Researcher: How does a nanobody grip a largely helical surface where greasy side chains sit right beside charged ones? The target is a thioredoxin-like fold domain-containing protein from Heimdallarchaeota archaeon.

Target sequence: MKKPKVEVFSPVGVCGCSFATWIDNVWDILMKYKDYLEIESLTSDSSRAHKLGVGGQTVVINGESIPVFLLEQTLLKLLGKTLPIGDVL

Starting nanobody: EVQLVESGGGLVQAGGSLGLSCSASGLTLSLNINGWYRQAPGKQREFVARIKFSGKTEYADTVKGRFTISRDNAKNTVYLQMNSLKPEDTAVYYCSSSDLNMRDYWGQGTLVTVSS

This is the structural model for those sequences.
């Protein structure tokens, strides 16, 4: 089975507290499952961002934007067919 | 080439204090999540403290209230201030840095010995 691919899109030329807090939250979740995921960091001006039609502060799984508050449950559903919930941490 | 170099380790009596430093070259610490881990002889490496992208800090329960992580972005250095040291804190302390692609970088470690 291939690891799920998680693409994290960062803003270009935008620095601010909202991005730092957002990326902290994303990183906290992804770190729990990093051995079971393929994680790629991209910018909002990348060709991949344009192809998907997404901007910065976006997490994409299977071509869909996933808000941070749904990220962990989305990952658990993708991984739950191969891992018990309490096993990874 | 990326290098993380820890310093400040040594021998200290229980109840004492010690400050560790980690200087980085080849990467910018403020763009990463930085942390300290420790490994006592015969045990697994364990998390001690981290400072995240926002500057928010987290600590292992065993060190909370006694240890403080901080970062000086101008010096590209992360610190661990250790107070109220116990013999159980004896370990090799490793500096770590993790980027947004989950690539991990480690220092060589610095030995801290806390005598009773």
């Amino acid at each position: 089975m291939k690891k799920p691919k998680v693409e994290v899109f960062s803003p270009v030329g935008v620095c601010g507290c909202s991005f730092a807090t957002w990326i902290d939250n994303v990183w906290d979740i992804l770190m729990k499952y990093k051995d079971y995921l393929e994680i790629e960091s991209l910018t909002s001006d990348s060709s991949r961002a344009h192809k998907l039609g997404v901007g910065g502060q976006t997490v994409v799984i299977n071509g869909e934007s996933i808000p941070v508050f749904l990220l962990e449950q989305t990952l658990l559903k993708l991984l739950g067919k191969t891992l018990p919930i309490g096993d990874v941490l | 080439e990326v290098q993380l170099v820890e310093s400040g380790g040594g021998l200290v009596q229980a109840g004492g204090s010690l400050g560790l430093s980690c200087s980085a070259s080849g990467l910018t610490l403020s763009l990463n999540i930085n942390g300290w881990y420790r490994q006592a002889p015969g045990k697994q490496r364990e998390f001690v403290a981290r400072i995240k992208f926002s500057g928010k800090t987290e600590y292992a329960d065993t060190v909370k209230g006694r240890f403080t992580i901080s970062r000086d972005n101008a010096k590209n250095t992360v610190y661990l201030q250790m107070n109220s040291l116990k013999p159980e804190d004896t370990a090799v302390y490793y500096c770590s840095s993790s980027d947004l692609n989950m690539r991990d970088y480690w220092g060589q470690g610095t030995l801290v010995t806390v005598s009773s």

Modeller: Every structure and outcome here is predicted, and none is measured. Numbering runs sequentially along each chain, with no antibody scheme. Initially the nanobody's CDR1 touches target W27, its CDR2 lies against target A20, I23, D24, W27 and D28, and its CDR3 spans helical residues and the strand positions I39 and S41.

Researcher: Suppose I say that R50→Y, S54→K and D99→L in the nanobody would impair predicted recognition. True?

Modeller: True, severely, and no reliable complex emerges. In CDR2, S54 hydrogen-bonds to target D24 beside A20, whereas R50 and CDR3's D99 only graze the target. Lysine may be too long for the serine's place, though any of these mutations could be responsible.

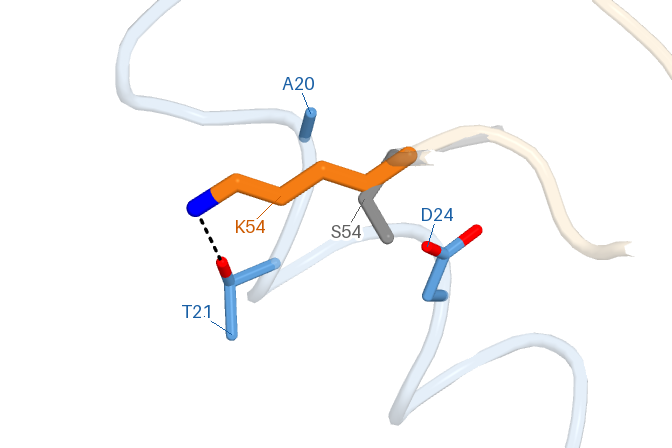
S54→K near target A20, T21 and D24, with the old side chain gray, the new one orange and target residues blue. Throughout, dashed lines are the polar contacts of just the one model drawn; the description keeps to bonds found in a majority of the models.

Researcher: Is the CDR3 variant with L100→T and M102→F predicted to bind worse than the start?

Modeller: No, better, and both mutations carry forward. M102 touches target W27, L30, M31 and I39; phenylalanine keeps these and adds V8, I23 and V26. Its ring plausibly fills this hydrophobic pocket between helix and strands more completely. Position 100 trades contact with target I23 for a backbone hydrogen bond to S41.

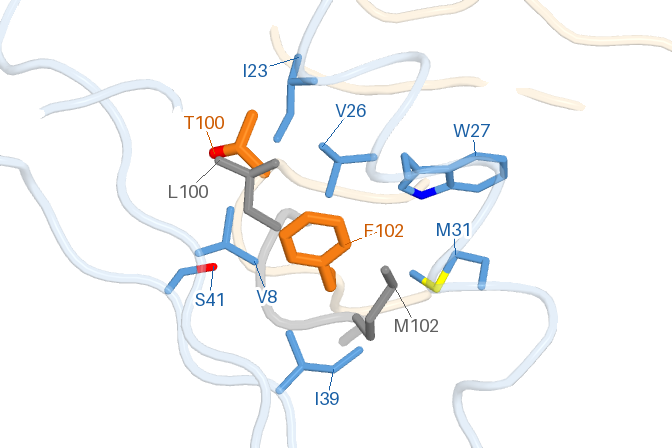
M102→F and L100→T with target V8, I23, V26, W27, M31, I39 and S41.

Researcher: Predicted gain, loss or no change from S98→T, F102→A and D104→N?

Modeller: A large loss, with no dependable placement. Alanine removes the pocket-filling ring, asparagine cannot keep D104's salt bridge to target K34, and threonine adds a branch where S98 meets target W27. An emptied pocket is my main suspect.

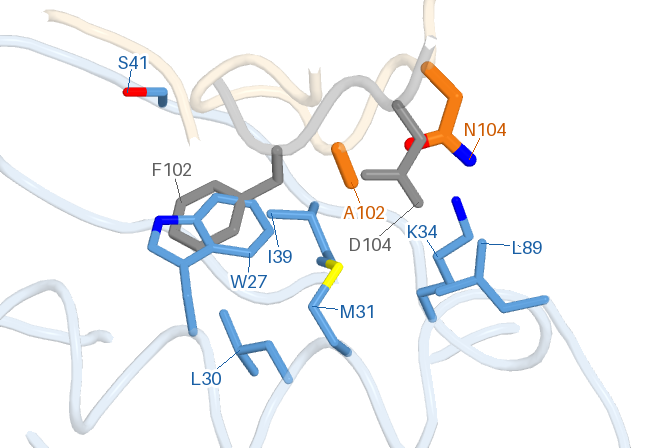
F102→A and D104→N with target W27, L30, M31, K34 and I39.

Researcher: R50→N with S54→E would weaken predicted recognition. True?

Modeller: True, greatly, and the docking becomes uncertain. Asparagine shortens a side chain that now rests against target W27. Glutamate replaces S54's hydrogen-bond donor with a negative charge beside target D24, which probably repels it.

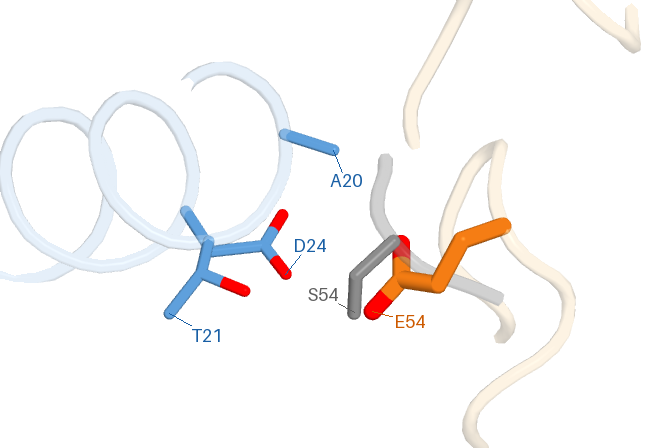
S54→E, laid onto the earlier design's pose, near target A20, T21 and D24.

Researcher: Does I33→V, K52→Q and T100→L give worse predicted binding than the best design so far?

Modeller: Yes, worse. CDR1's V33 still touches target W27, but K52's salt bridge to target D28 becomes a neutral hydrogen bond. L100 swaps the backbone bond to target S41 for contact with I23, while N101 loses S41 and F102 loses I23 and V26. Both the missing charge and the looser CDR3 fit may matter.

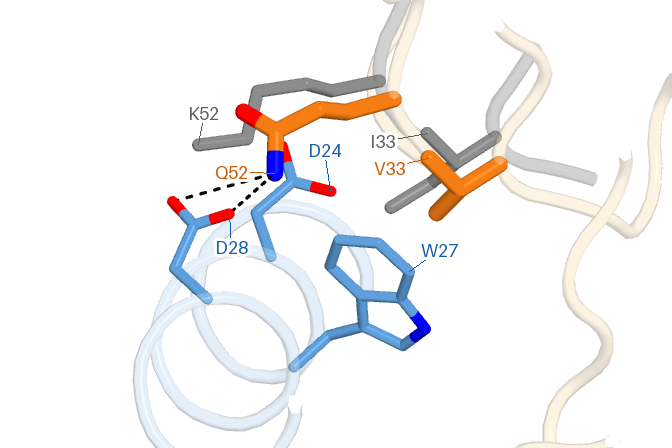
K52→Q and I33→V with target D24, W27 and D28.

Researcher: Is a gain, a loss or no change expected from S98→I with D104→E?

Modeller: A large loss. Position 98 still meets target W27, and 104 still pairs with target K34; F102 merely loses V26. Isoleucine may crowd the loop, but the contacts don't explain so large a drop.

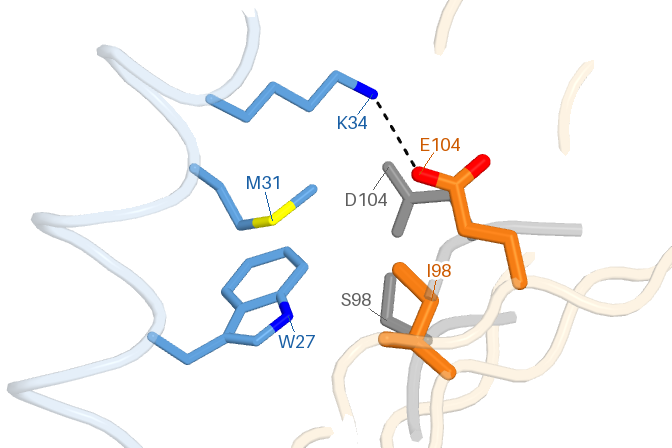
D104→E and S98→I with target W27, M31 and K34.

Researcher: S54→A with D104→T would impair modelled recognition. True?

Modeller: True. A54 keeps contact with target A20 and the backbone bond to D24, but loses the hydroxyl's bond. T104 only skims target M31 and K34, without a salt bridge. N101 gains a hydrogen bond to target S41, apparently too little to compensate.

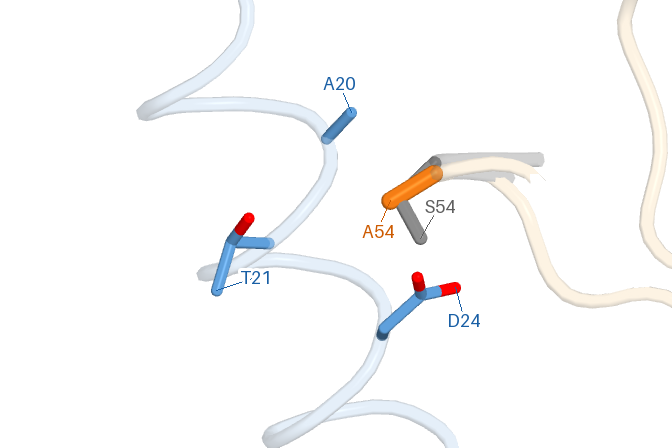
S54→A near target A20, T21 and D24.

Researcher: Is the variant with I33→V, N101→T and D104→E a weaker predicted binder than the best design so far?

Modeller: No, it is stronger, and all are kept. V33 stays on target W27 and T101 on target S41. The longer E104 retains the K34 salt bridge and also reaches target M31, which may help. It also suggests that S98→I was the trouble in the earlier pairing.

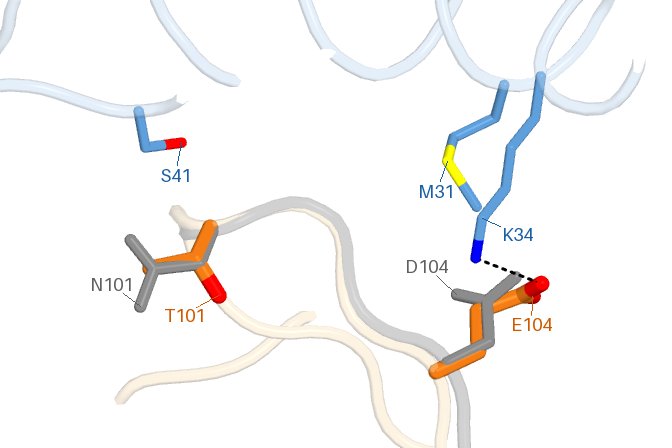
D104→E and N101→T with target M31, K34 and S41.

Researcher: What is predicted for R50→P, K52→L and F102→D: gain, loss or no change?

Modeller: A heavy loss, without a trustworthy pose. Aspartate would put a charge into the hydrophobic pocket, and leucine cannot form a salt bridge with target D28. Proline removes arginine's reach to target W27 and may distort the backbone.

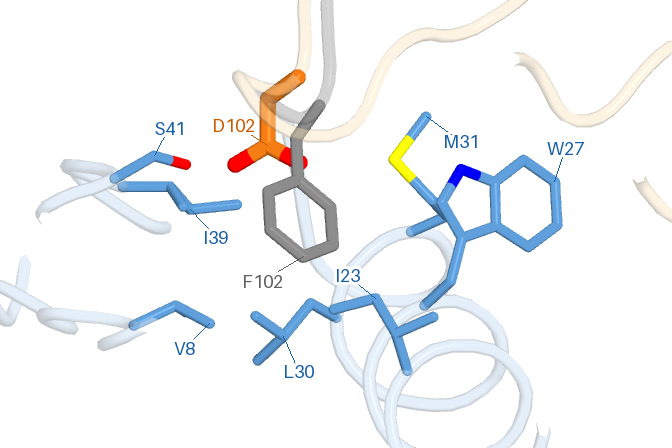
F102→D, laid onto the earlier design's pose, with target V8, I23, W27, L30, M31 and I39.

Researcher: T101→N with F102→L would harm predicted recognition. True?

Modeller: True. N101 hydrogen-bonds to the backbone of target S41, where threonine simply made contact. L102 keeps target L30, M31 and I39 and adds K34, but loses V8, I23, V26 and W27. Hydrophobicity alone seems insufficient without the ring's size and shape.

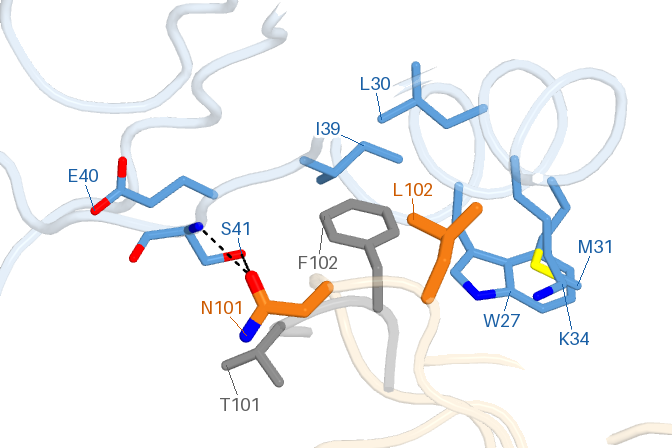
F102→L and T101→N with target W27, L30, M31, K34, I39 and S41.

Researcher: Would V33→L, F53→I and T101→A bind worse in the model than the best design so far?

Modeller: Yes, far worse. L33 still touches target W27, but CDR2's F53 lay across target I23, D24 and W27, whereas isoleucine contacts A20 and keeps only the backbone bond to D24. A101 hardly reaches target S41, and S98 loses a hydrogen bond to W27. Losing the aromatic cover is a likely contributor.

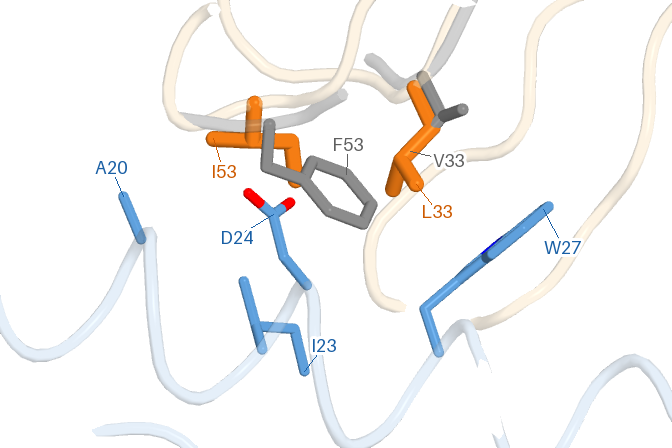
F53→I and V33→L with target A20, I23, D24 and W27.

Researcher: Predicted gain, loss or no change from V33→L with T101→S?

Modeller: A gain, and both carry forward. Leucine meets target W27 as valine did. S101 turns simple contact with target S41 into a backbone hydrogen bond, while T100 gives up its own. These contacts don't clearly explain the gain, but V33→L alone is unlikely to account for the preceding loss.

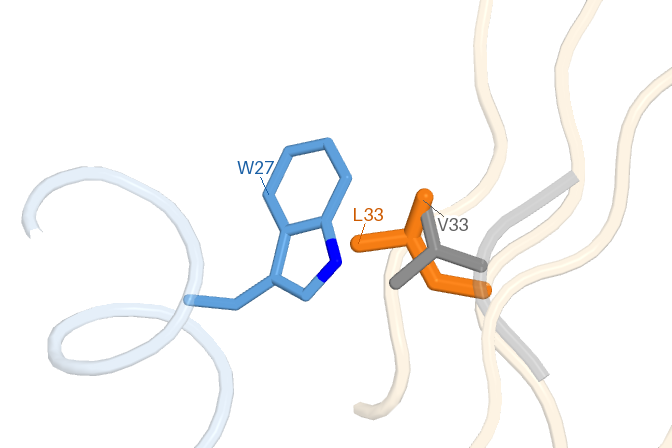
V33→L beside target W27.

Researcher: T100→F with E104→W would impair computed recognition. True?

Modeller: True, by a wide margin. F100 touches target F19 and I23, as threonine already does. W104 lies against target W27 and M31 but forfeits the K34 salt bridge. S101 loses its bond to target S41 and F102 loses I23 and V26, so the added bulk probably unseats CDR3.

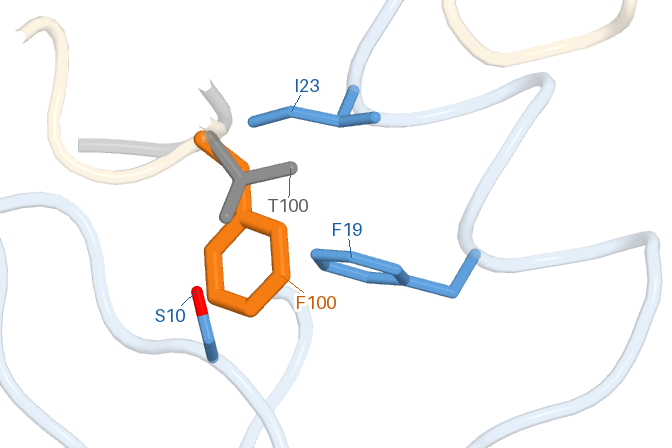
T100→F near target S10, F19 and I23.

Researcher: Is S98→I, S101→N and F102→M expected to bind worse than the best design so far?

Modeller: Yes, far worse, with no credible arrangement. Isoleucine lacks the hydroxyl with which S98 can bond to target W27, and asparagine enlarges the residue at target S41. N101 and M102 both docked in the starting design, which points toward S98→I without isolating it.

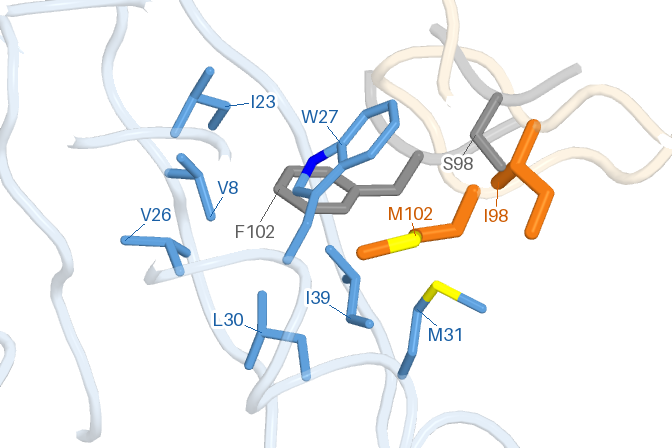
F102→M and S98→I with target V8, I23, V26, W27, L30, M31 and I39.

Researcher: Do L33→V, F53→L and F102→D bring a predicted gain, loss or no change?

Modeller: A large loss, and the pose is unresolved. Valine has been tolerated against target W27, so the likelier causes are removing both rings that touch it and placing a charge in the pocket.

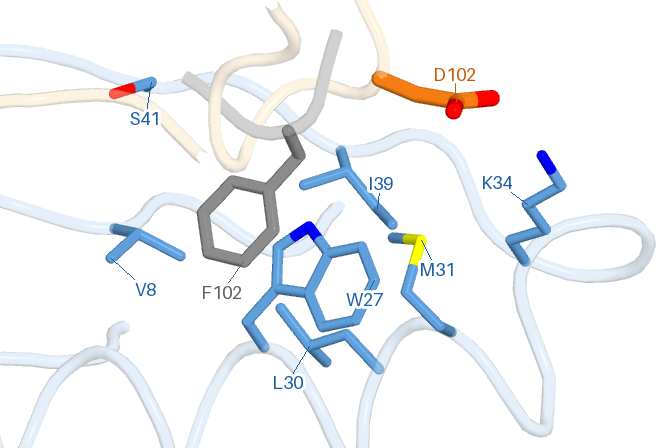
F102→D with target V8, W27, L30, M31 and I39.

Researcher: R50→K with F53→H would weaken modelled recognition. True?

Modeller: True, sharply. K50 gains a salt bridge to target D28, and H53 keeps target I23, D24 and the backbone bond. Yet both leave target W27, suggesting that covering this tryptophan matters more than an extra charge pair.

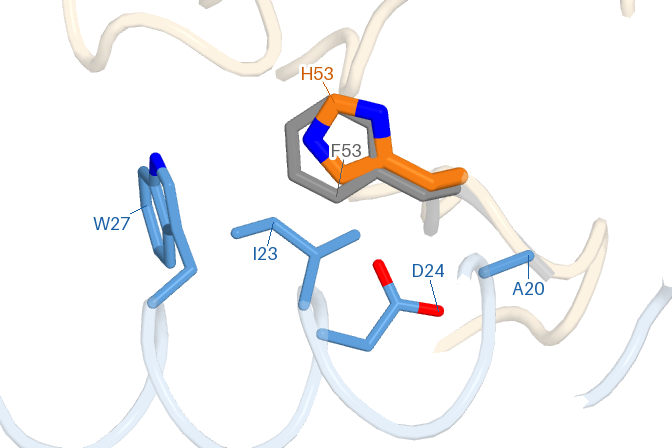
F53→H with target A20, I23, D24 and W27.

Researcher: Is the K52→W, E104→H variant a poorer predicted binder than the best design so far?

Modeller: Yes, much poorer, and its position is uncertain. K52 pairs with target D28, and E104 with target K34 while touching M31. Neither replacement supplies the matching charge, and tryptophan may also crowd target D24.

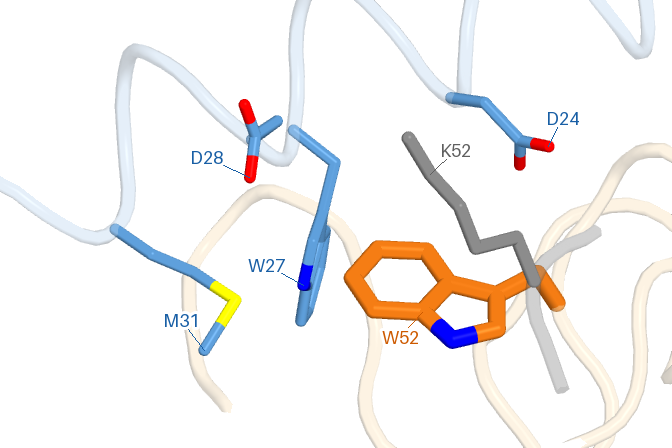
K52→W near target D24, W27, D28 and M31.

Researcher: Which design comes out best, and what does this target want?

Modeller: The best carries I33→L, L100→T, N101→S, M102→F and D104→E. It is predicted to bind far better than the start, with a confidently modelled interface.

Final nanobody: EVQLVESGGGLVQAGGSLGLSCSASGLTLSLNLNGWYRQAPGKQREFVARIKFSGKTEYADTVKGRFTISRDNAKNTVYLQMNSLKPEDTAVYYCSSSDTSFREYWGQGTLVTVSS

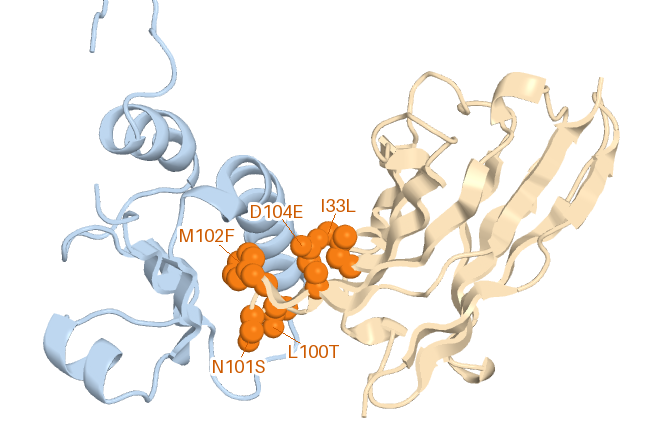
The final complex, with the target pale blue, the nanobody pale orange and side chains that differ from the start as orange spheres.

Modeller: Mutations always came in groups, so individual preferences are inferences. The predictions favor phenylalanine at nanobody position 102, filling the pocket formed by target V8, I23, V26, W27, L30, M31 and I39. They favor surrounding target W27 with the nanobody's F53, R50, a small hydrogen-bonding S98 and an aliphatic residue such as L33.

Around that core, they favor a positive K52 for target D28, an acidic E104 for target K34 and S54's hydroxyl for target D24. Small polar residues at nanobody positions 100 and 101 suit target F19, I23 and S41. The predictions argue against shrinking or charging 102, replacing the phenyl ring at 53, enlarging 54, 98 or 100, and giving up either salt bridge.